# Substitutions in a nanobody against a Cro/Cl family transcriptional regulator

The nanobody covers a largely helical surface of a Cro/Cl family transcriptional regulator from Betaproteobacteria, where leucine, isoleucine and alanine side chains lie among charged residues. All structures and outcomes here come from a model that predicts structure, and no binding has been measured experimentally.

Target sequence: MQNTSPVGCAAQFVGGLTVLARILEVAPPTVHEWKVGKRPVPAARCLAIELATKGTVTRKQLRPDDWHKYWPELAQAPANTAQAATETVAGQGA

Starting nanobody: QVQLQESGGGLVQAGGSLRLSCAASGSVSKIFLIDWDRQAPGKQRELVATIFKNGVLTYADSVKGRFTISRDNAKNTVYLQMNSLKPEDTAVYYCNAQTADSRGHLLDYWGQGTQVTVSS

A model of the two together, with the target as the first chain:
């Protein structure tokens, strides 16, 4: 297990594991279990984490083995291209 | 879609205070967070403060203890109270709302920005 798990990165981005837990409305031990890989991040939580980190931690990263089952639409947009295209589209929409 | 309108910027002496407002309209129930970002000339845009839908607040280290973000849900308005202002706080301040569409794409909505100038 690397020191840079996706949940660990998300916790650092928002200011700590306890802050992430409060954003997600779960207990800090639950987030710790996700961070260390004891339990997978539930699919229903992954979008909130991606949003809270402004896209720097993605649903694909959080569920690398089965994201296709939950978000098949993400297969059409590689992570680096999709993030750039999404920001460009939102900026054009303004 | 979401529309954001900032107000409250201006010229202020160092040590002074300003209160910025960000009024949100449109599909506001879809907003996951609203933040304030700032951009000084020649610098990258930086995150200043965030309020999440459930009320959690976060701050950049450079503004902790001086700035306070808050929300009036009845008015769909987010505020940034800026105290003890320094010349380094001079920037255009933008509010930003984050949501996602039904296809999972992240959507950012930005206001037009309001200038804050802190004179020494």
């Amino acid at each position: 297990m690397q020191n840079t798990s996706p949940v660990g990165c998300a916790a650092q981005f928002v200011g700590g594991l306890t802050v992430l837990a409060r954003i997600l409305e779960v207990a800090p031990p639950t987030v710790h279990e996700w961070k260390v890989g004891k339990r997978p991040v539930p699919a229903a939580r992954c979008l909130a984490i991606e949003l809270a980190t402004k896209g720097t931690v993605t649903r694909k990263q959080l569920r690398p083995d089965d994201w296709h089952k939950y978000w098949p639409e993400l297969a059409q947009a590689p992570a680096n291209t999709a993030q750039a295209a999404t920001e460009t589209v939102a900026g054009q929409g303004a | 879609q979401v529309q954001l309108q900032e107000s409250g910027g201006g010229l202020v002496q160092a040590g002074g205070s300003l209160r910025l407002s960000c009024a949100a309209s449109g599909s506001v129930s879809k907003i996951f967070l609203i933040d304030w970002d700032r951009q000084a000339p020649g610098k990258q845009r930086e995150l200043v403060a965030t309020i999440f839908k459930n009320g959690v607040l976060t701050y950049a280290d450079s503004v902790k203890g001086r700035f306070t973000i808050s929300r009036d849900n009845a008015k769909n308005t987010v505020y940034l109270q800026m105290n003890s202002l320094k010349p380094e706080d001079t920037a255009v301040y933008y509010c930003n709302a984050q949501t996602a569409d039904s296809r999972g794409h992240l959507l950012d909505y930005w206001g037009q920005g309001t200038q804050v100038t802190v004179s020494s």

Numbering runs sequentially along each chain and follows no antibody scheme. Initially, the binder's CDR1 loop meets target A48, L51, A52 and K54; CDR2 meets R22, I23, E25 and A52; and CDR3 meets E50, L51, K54 and R59.

Each step makes one substitution in the reference, the best design so far. Only a substitution that ranks better is carried forward.

## Step 1: T to F at position 58

Binder T58, in CDR2, grazes target V14 and V19. With phenylalanine, the design ranks far worse than the reference and has no reliable predicted pose. Although these target residues are hydrophobic, there may be too little room beside them for a ring.

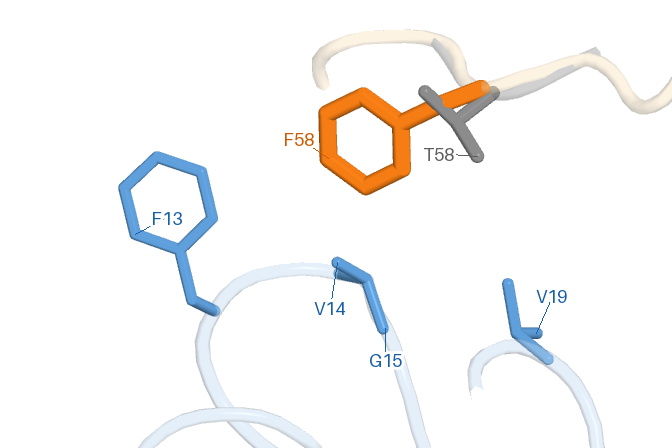
T to F at position 58, overlaid on the reference pose, with the old side chain gray, the new one orange and target F13, V14, G15 and V19 blue. Only one of the repeated predictions is pictured each time, with dashes for its possible hydrogen bonds; the description keeps to bonds found in a majority of the models.

## Step 2: N to K at position 54

In CDR2, binder N54 hydrogen bonds to target E25 and to the backbone of R22 and I23. Lysine ranks far worse, leaving the binder's placement uncertain. It could in principle pair with E25, but is probably too long to reproduce the amide's backbone bonds.

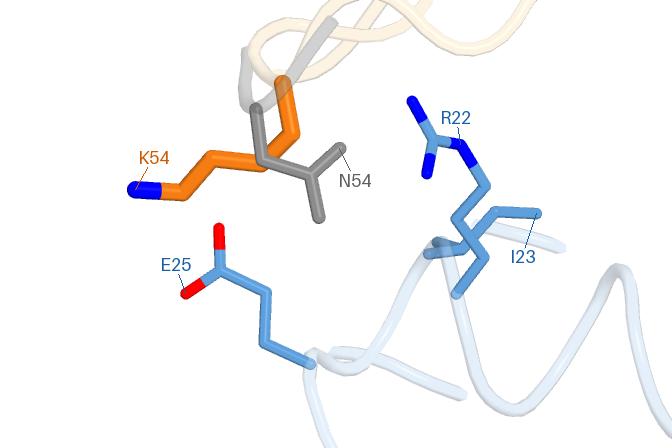
N to K at position 54, with target R22, I23 and E25.

## Step 3: N to R at position 54

Arginine replaces the same binder asparagine, the hydrogen bond partner of target R22, I23 and E25. The result ranks far worse, and no dependable complex emerges. Arginine is rich in hydrogen bond donors, which suggests that their placement matters more here than their abundance.

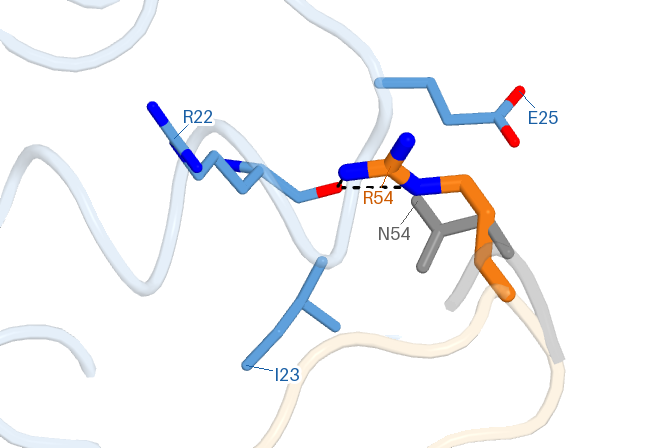
N to R at position 54, beside target R22, I23 and E25.

## Step 4: N to E at position 54

Glutamate puts an acid where binder N54 bonds to target E25 and the nearby backbone. This variant ranks far worse and cannot be docked with confidence. A carboxylate cannot donate hydrogen bonds to backbone carbonyls, and E25 may repel it.

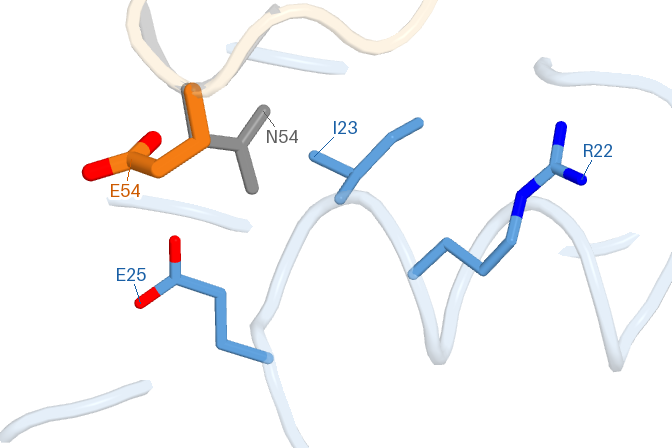
N to E at position 54, overlaid on the reference pose, with target R22, I23 and E25.

## Step 5: L to V at position 33

Binder L33, in CDR1, lightly contacts target L51 and A52. Valine ranks worse. The binder shifts, and the residue keeps only its faint contact with L51. The shorter, beta-branched side chain may support the loop less well against this helix.

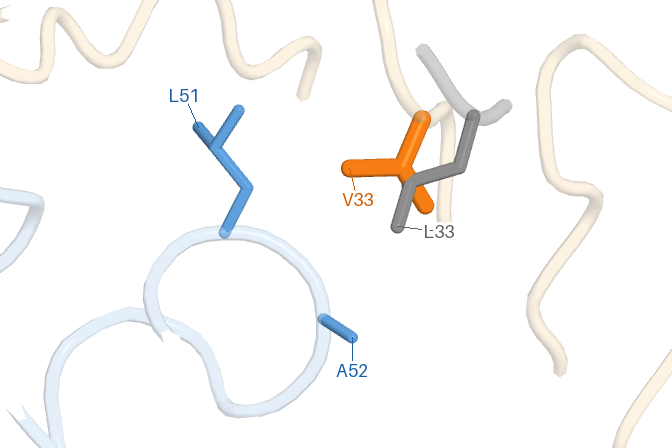
L to V at position 33, with target L51 and A52.

## Step 6: G to Y at position 104

The backbone of binder G104, in CDR3, hydrogen bonds to target R59. The tyrosine variant ranks far worse, with no trustworthy pose. Glycine may permit a turn or a close approach that a bulky side chain prevents.

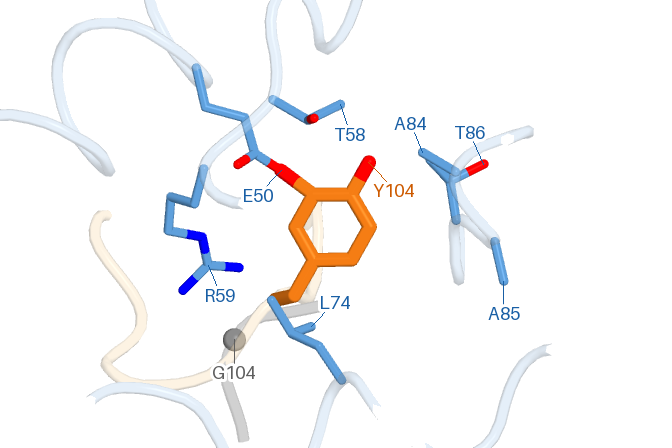
G to Y at position 104, with nearby target residues including E50, R59 and L74.

## Step 7: V to D at position 56

Binder V56, in CDR2, rests against target R22 and I23. Aspartate ranks far worse, and the arrangement of the complex becomes uncertain. Any attraction to R22 is probably outweighed by losing nonpolar contact and placing a charge against I23.

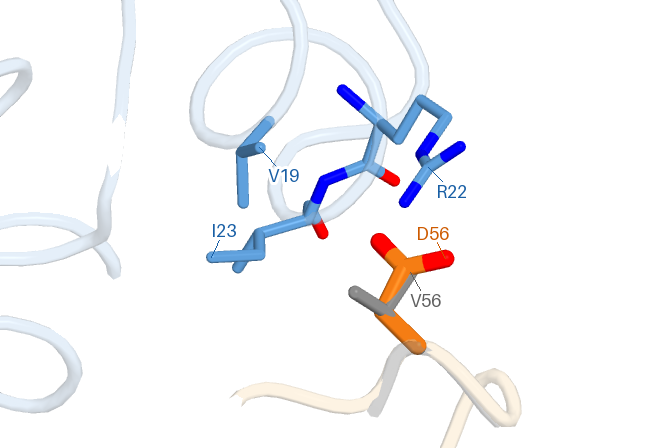
V to D at position 56, overlaid on the reference pose, with target V19, R22 and I23.

## Step 8: D to I at position 108

Binder D108, in CDR3, has no consistent contact with the target. With isoleucine there, the design ranks worse. The pose moves, I108 lies against target E87, and binder D37 gains a salt bridge to target K54, while binder L106 loses its packing with target E50. That loss, or the poor match of a hydrocarbon with an acidic neighbour, may outweigh the gains.

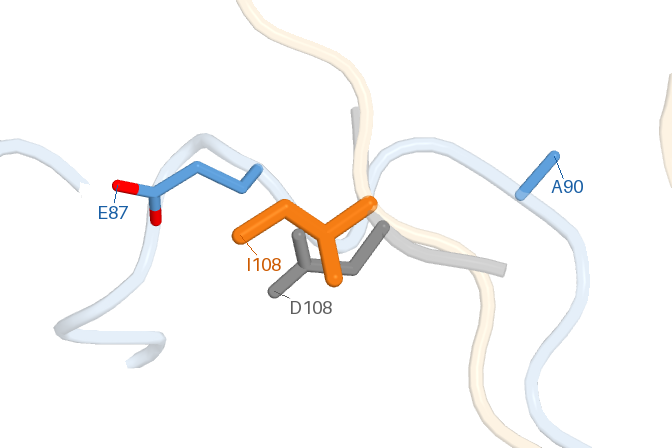
D to I at position 108, with target E87 and A90.

## Step 9: L to F at position 106

In CDR3, binder L106 sits against target E50 and L51. Phenylalanine ranks far worse. It reaches the same residues, but the binder is displaced and its Q98 no longer packs against target K54. The rigid ring seems to fit only at the expense of neighbouring contacts.

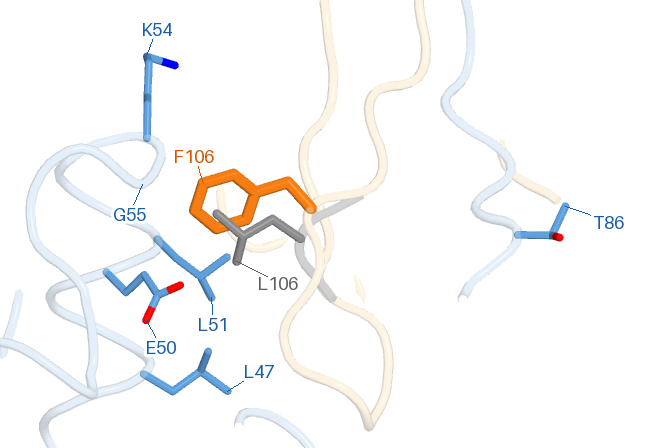
L to F at position 106, with target residues including E50, L51 and K54.

## Step 10: N to D at position 54

Aspartate closely matches the shape of binder N54, which bonds to target E25 and the backbone of R22 and I23. It ranks far worse and yields no convincing pose. Taken with lysine, arginine and glutamate, this suggests that the site needs a short, neutral hydrogen bond donor, and that shape alone is insufficient.

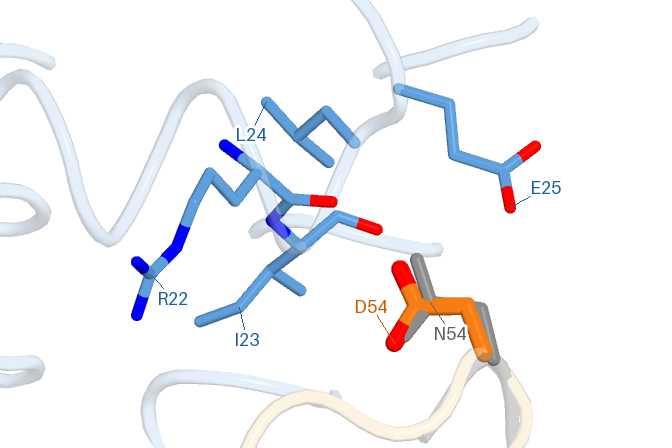
N to D at position 54, overlaid on the reference pose, with target R22, I23, L24 and E25.

## Step 11: V to W at position 56

Tryptophan replaces binder V56 where it leans on target R22 and I23. The design ranks far worse, without a well-defined placement. Since both aspartate and tryptophan fare badly, the position appears to need a side chain that is compact as well as nonpolar.

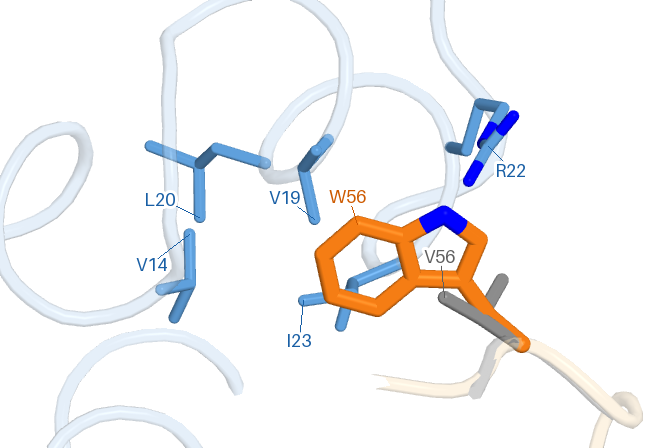
V to W at position 56, overlaid on the reference pose, with target residues including V19, R22 and I23.

## Step 12: F to L at position 32

Binder F32, in CDR1, covers target A48, L51 and A52. Leucine ranks far worse, and the predicted pose is unreliable. The small alanines probably leave a shallow hollow that a broad ring fills better than leucine does.

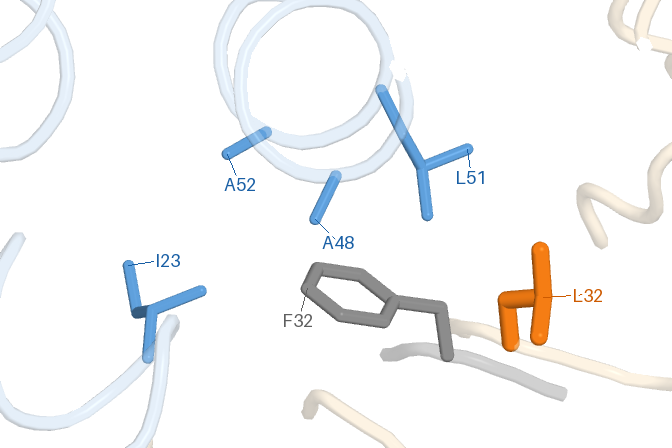
F to L at position 32, with target I23, A48, L51 and A52.

## Step 13: T to H at position 99

Binder T99, in CDR3, just brushes target L51. Histidine ranks about the same and is not kept. Its own contact with L51 is equally faint, although binder A100 now packs against that residue. Position 99 seems peripheral enough to accept either side chain.

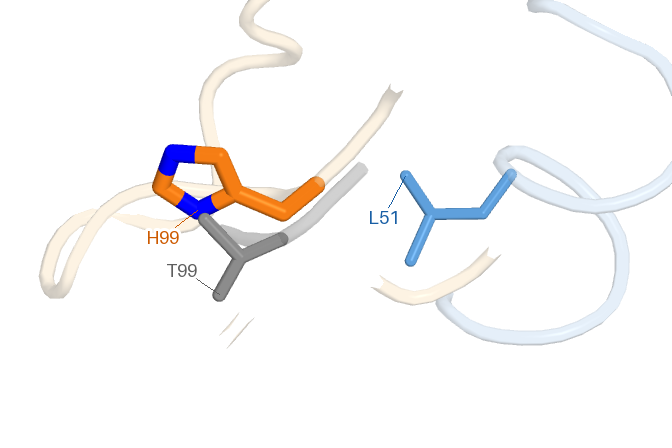
T to H at position 99, with target L51.

## Step 14: D to Q at position 108

Glutamine replaces binder D108, which has no regular partner on the target. The design ranks better and becomes the reference. In a shifted pose, Q108 skims target K54, T86 and V89, and binder D37 forms a salt bridge with target K54.

Isoleucine also removes the charge and brings this bridge, yet ranks worse, so neither change alone explains the gain. A neutral but polar side chain may suit this edge of the interface, and here binder L106 keeps its contact with target E50.

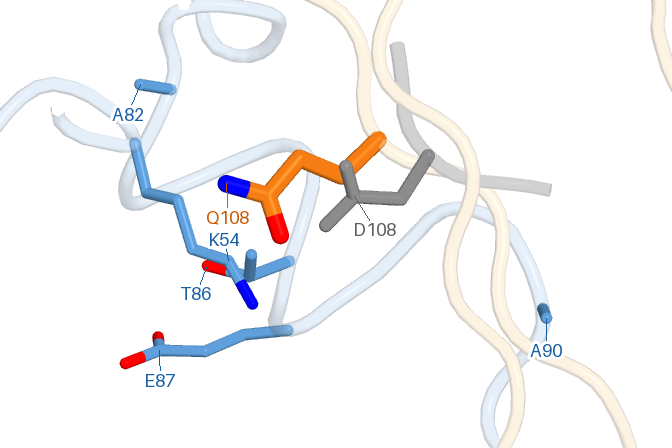
D to Q at position 108, with target residues including K54, T86 and E87.

## Step 15: H to R at position 105

In the reference, which now carries Q108, binder H105 makes glancing CDR3 contacts with target R59, E73, L74 and A77. Arginine leaves the ranking essentially unchanged, so histidine stays. R105 finds no lasting partner, suggesting that those light contacts contribute little.

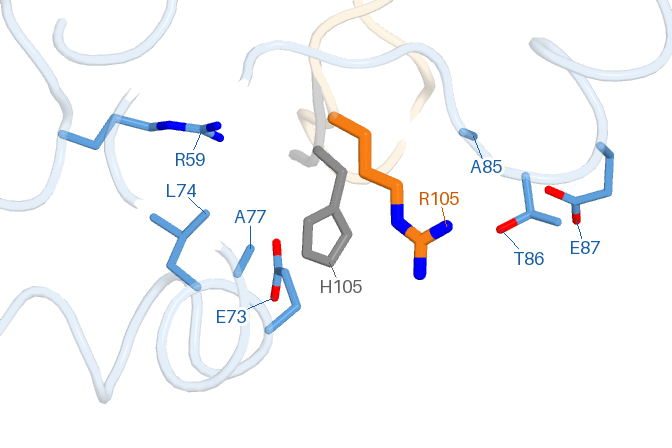
H to R at position 105, with target residues including R59, E73, L74 and A77.

## Step 16: H to Y at position 105

Tyrosine takes the place of binder H105 at the fringe of target R59, E73, L74 and A77. This design ranks worse, even though Y105 packs against E73 and L74 and hydrogen bonds to the E73 backbone. The contacts do not explain the decline.

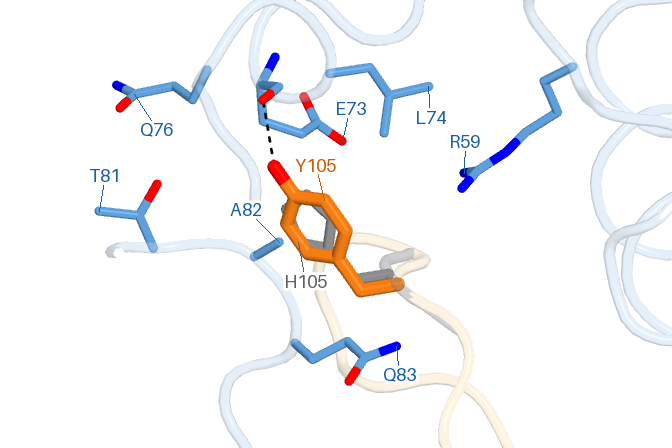
H to Y at position 105, with target residues including R59, E73 and L74.

## Step 17: Q to W at position 98

In the current reference, binder Q98 in CDR3 hydrogen bonds to the backbone of target L51 and lies against L51 and K54. Tryptophan ranks better and joins Q108 in the new reference.

W98 packs against target K54 and A85, while binder F32 gains packing with target I23, and binder L33 with target K54. That lysine loses its salt bridge to binder D37 and its hydrogen bond to binder N96. Broader nonpolar contact, perhaps along the lysine's hydrocarbon stem, appears to more than repay the lost polar bonds.

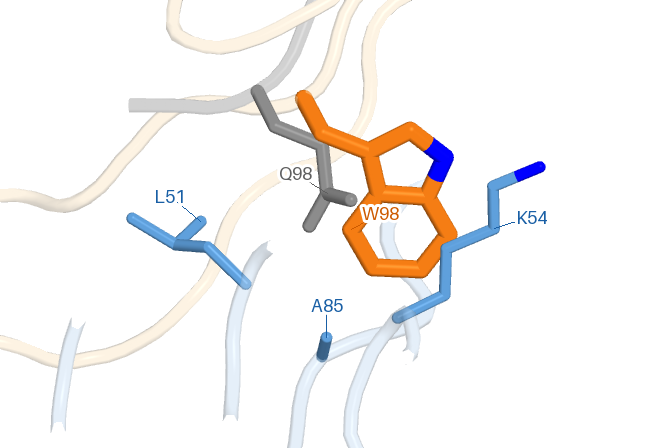
Q to W at position 98, with target L51, K54 and A85.

## Step 18: Y to L at position 109

Binder Y109, at the end of CDR3, has marginal contact with target V89. The leucine variant ranks about level with the reference and is not retained. L109 makes no persistent contact, the pose shifts, and binder H105 settles against target P78. The ring at position 109 seems dispensable for predicted binding.

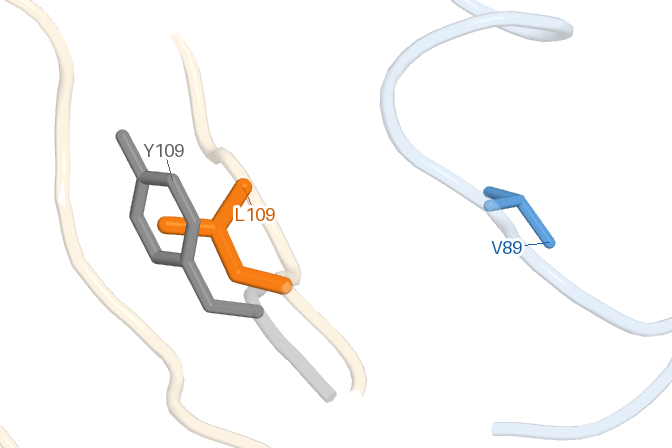
Y to L at position 109, with target V89.

## Step 19: R to Y at position 103

Binder R103, in CDR3, only just reaches target R59 and E73. Tyrosine ranks much the same, and arginine remains. Y103 packs against E73, but contact at this rim apparently adds little.

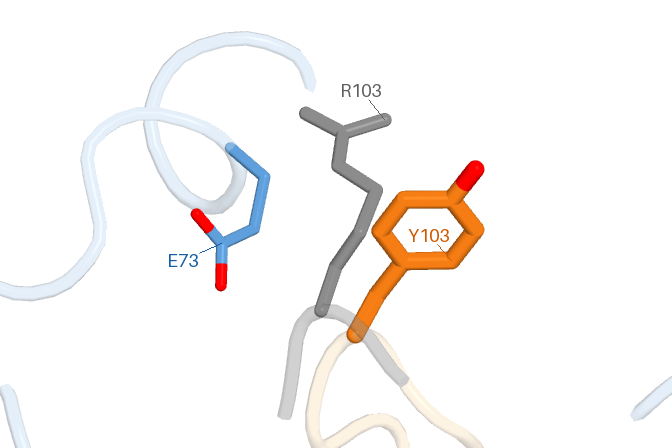
R to Y at position 103, with target E73.

## The design with Q to W at position 98 and D to Q at position 108

The best design overall carries these two substitutions. It ranks far better than the starting nanobody, and its interface is predicted with confidence.

Final nanobody: QVQLQESGGGLVQAGGSLRLSCAASGSVSKIFLIDWDRQAPGKQRELVATIFKNGVLTYADSVKGRFTISRDNAKNTVYLQMNSLKPEDTAVYYCNAWTADSRGHLLQYWGQGTQVTVSS

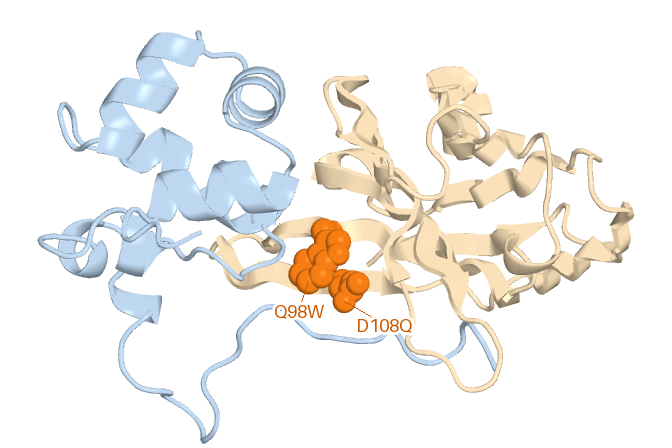
The whole final complex, with the target pale blue, the binder pale orange and the substituted side chains W98 and Q108 as orange spheres.

## What this target wants from a binder

The predictions favor a closely fitted hydrophobic centre. Binder F32 supplies an aromatic ring over target I23, A48, L51 and A52. A compact, nonpolar V56 suits target R22 and I23, and an aliphatic L106 suits target E50, L51 and K54. Binder F52 against target I23 and A52, and binder A100 against target L47, extend this surface, though neither is varied here.

Around target K54, the favored arrangement combines a large aromatic residue at binder position 98, leucine at 33 and a salt bridge from D35, which is also untested. At binder position 108, neutral, polar glutamine is preferred to aspartate or isoleucine. The interface also appears to rely on the amide of binder N54, bonding to target E25 and the R22 and I23 backbone, and on binder G104, whose backbone bonds to target R59.

The predictions disfavor charge at binder position 54, an acid at 56, aromatic bulk at 56, 58, 104 or 106, and smaller side chains at 32 or 33. The substitutions tried at peripheral positions 99, 103, 105 and 109 bring no gain, and tyrosine at 105 ranks worse despite its added contacts.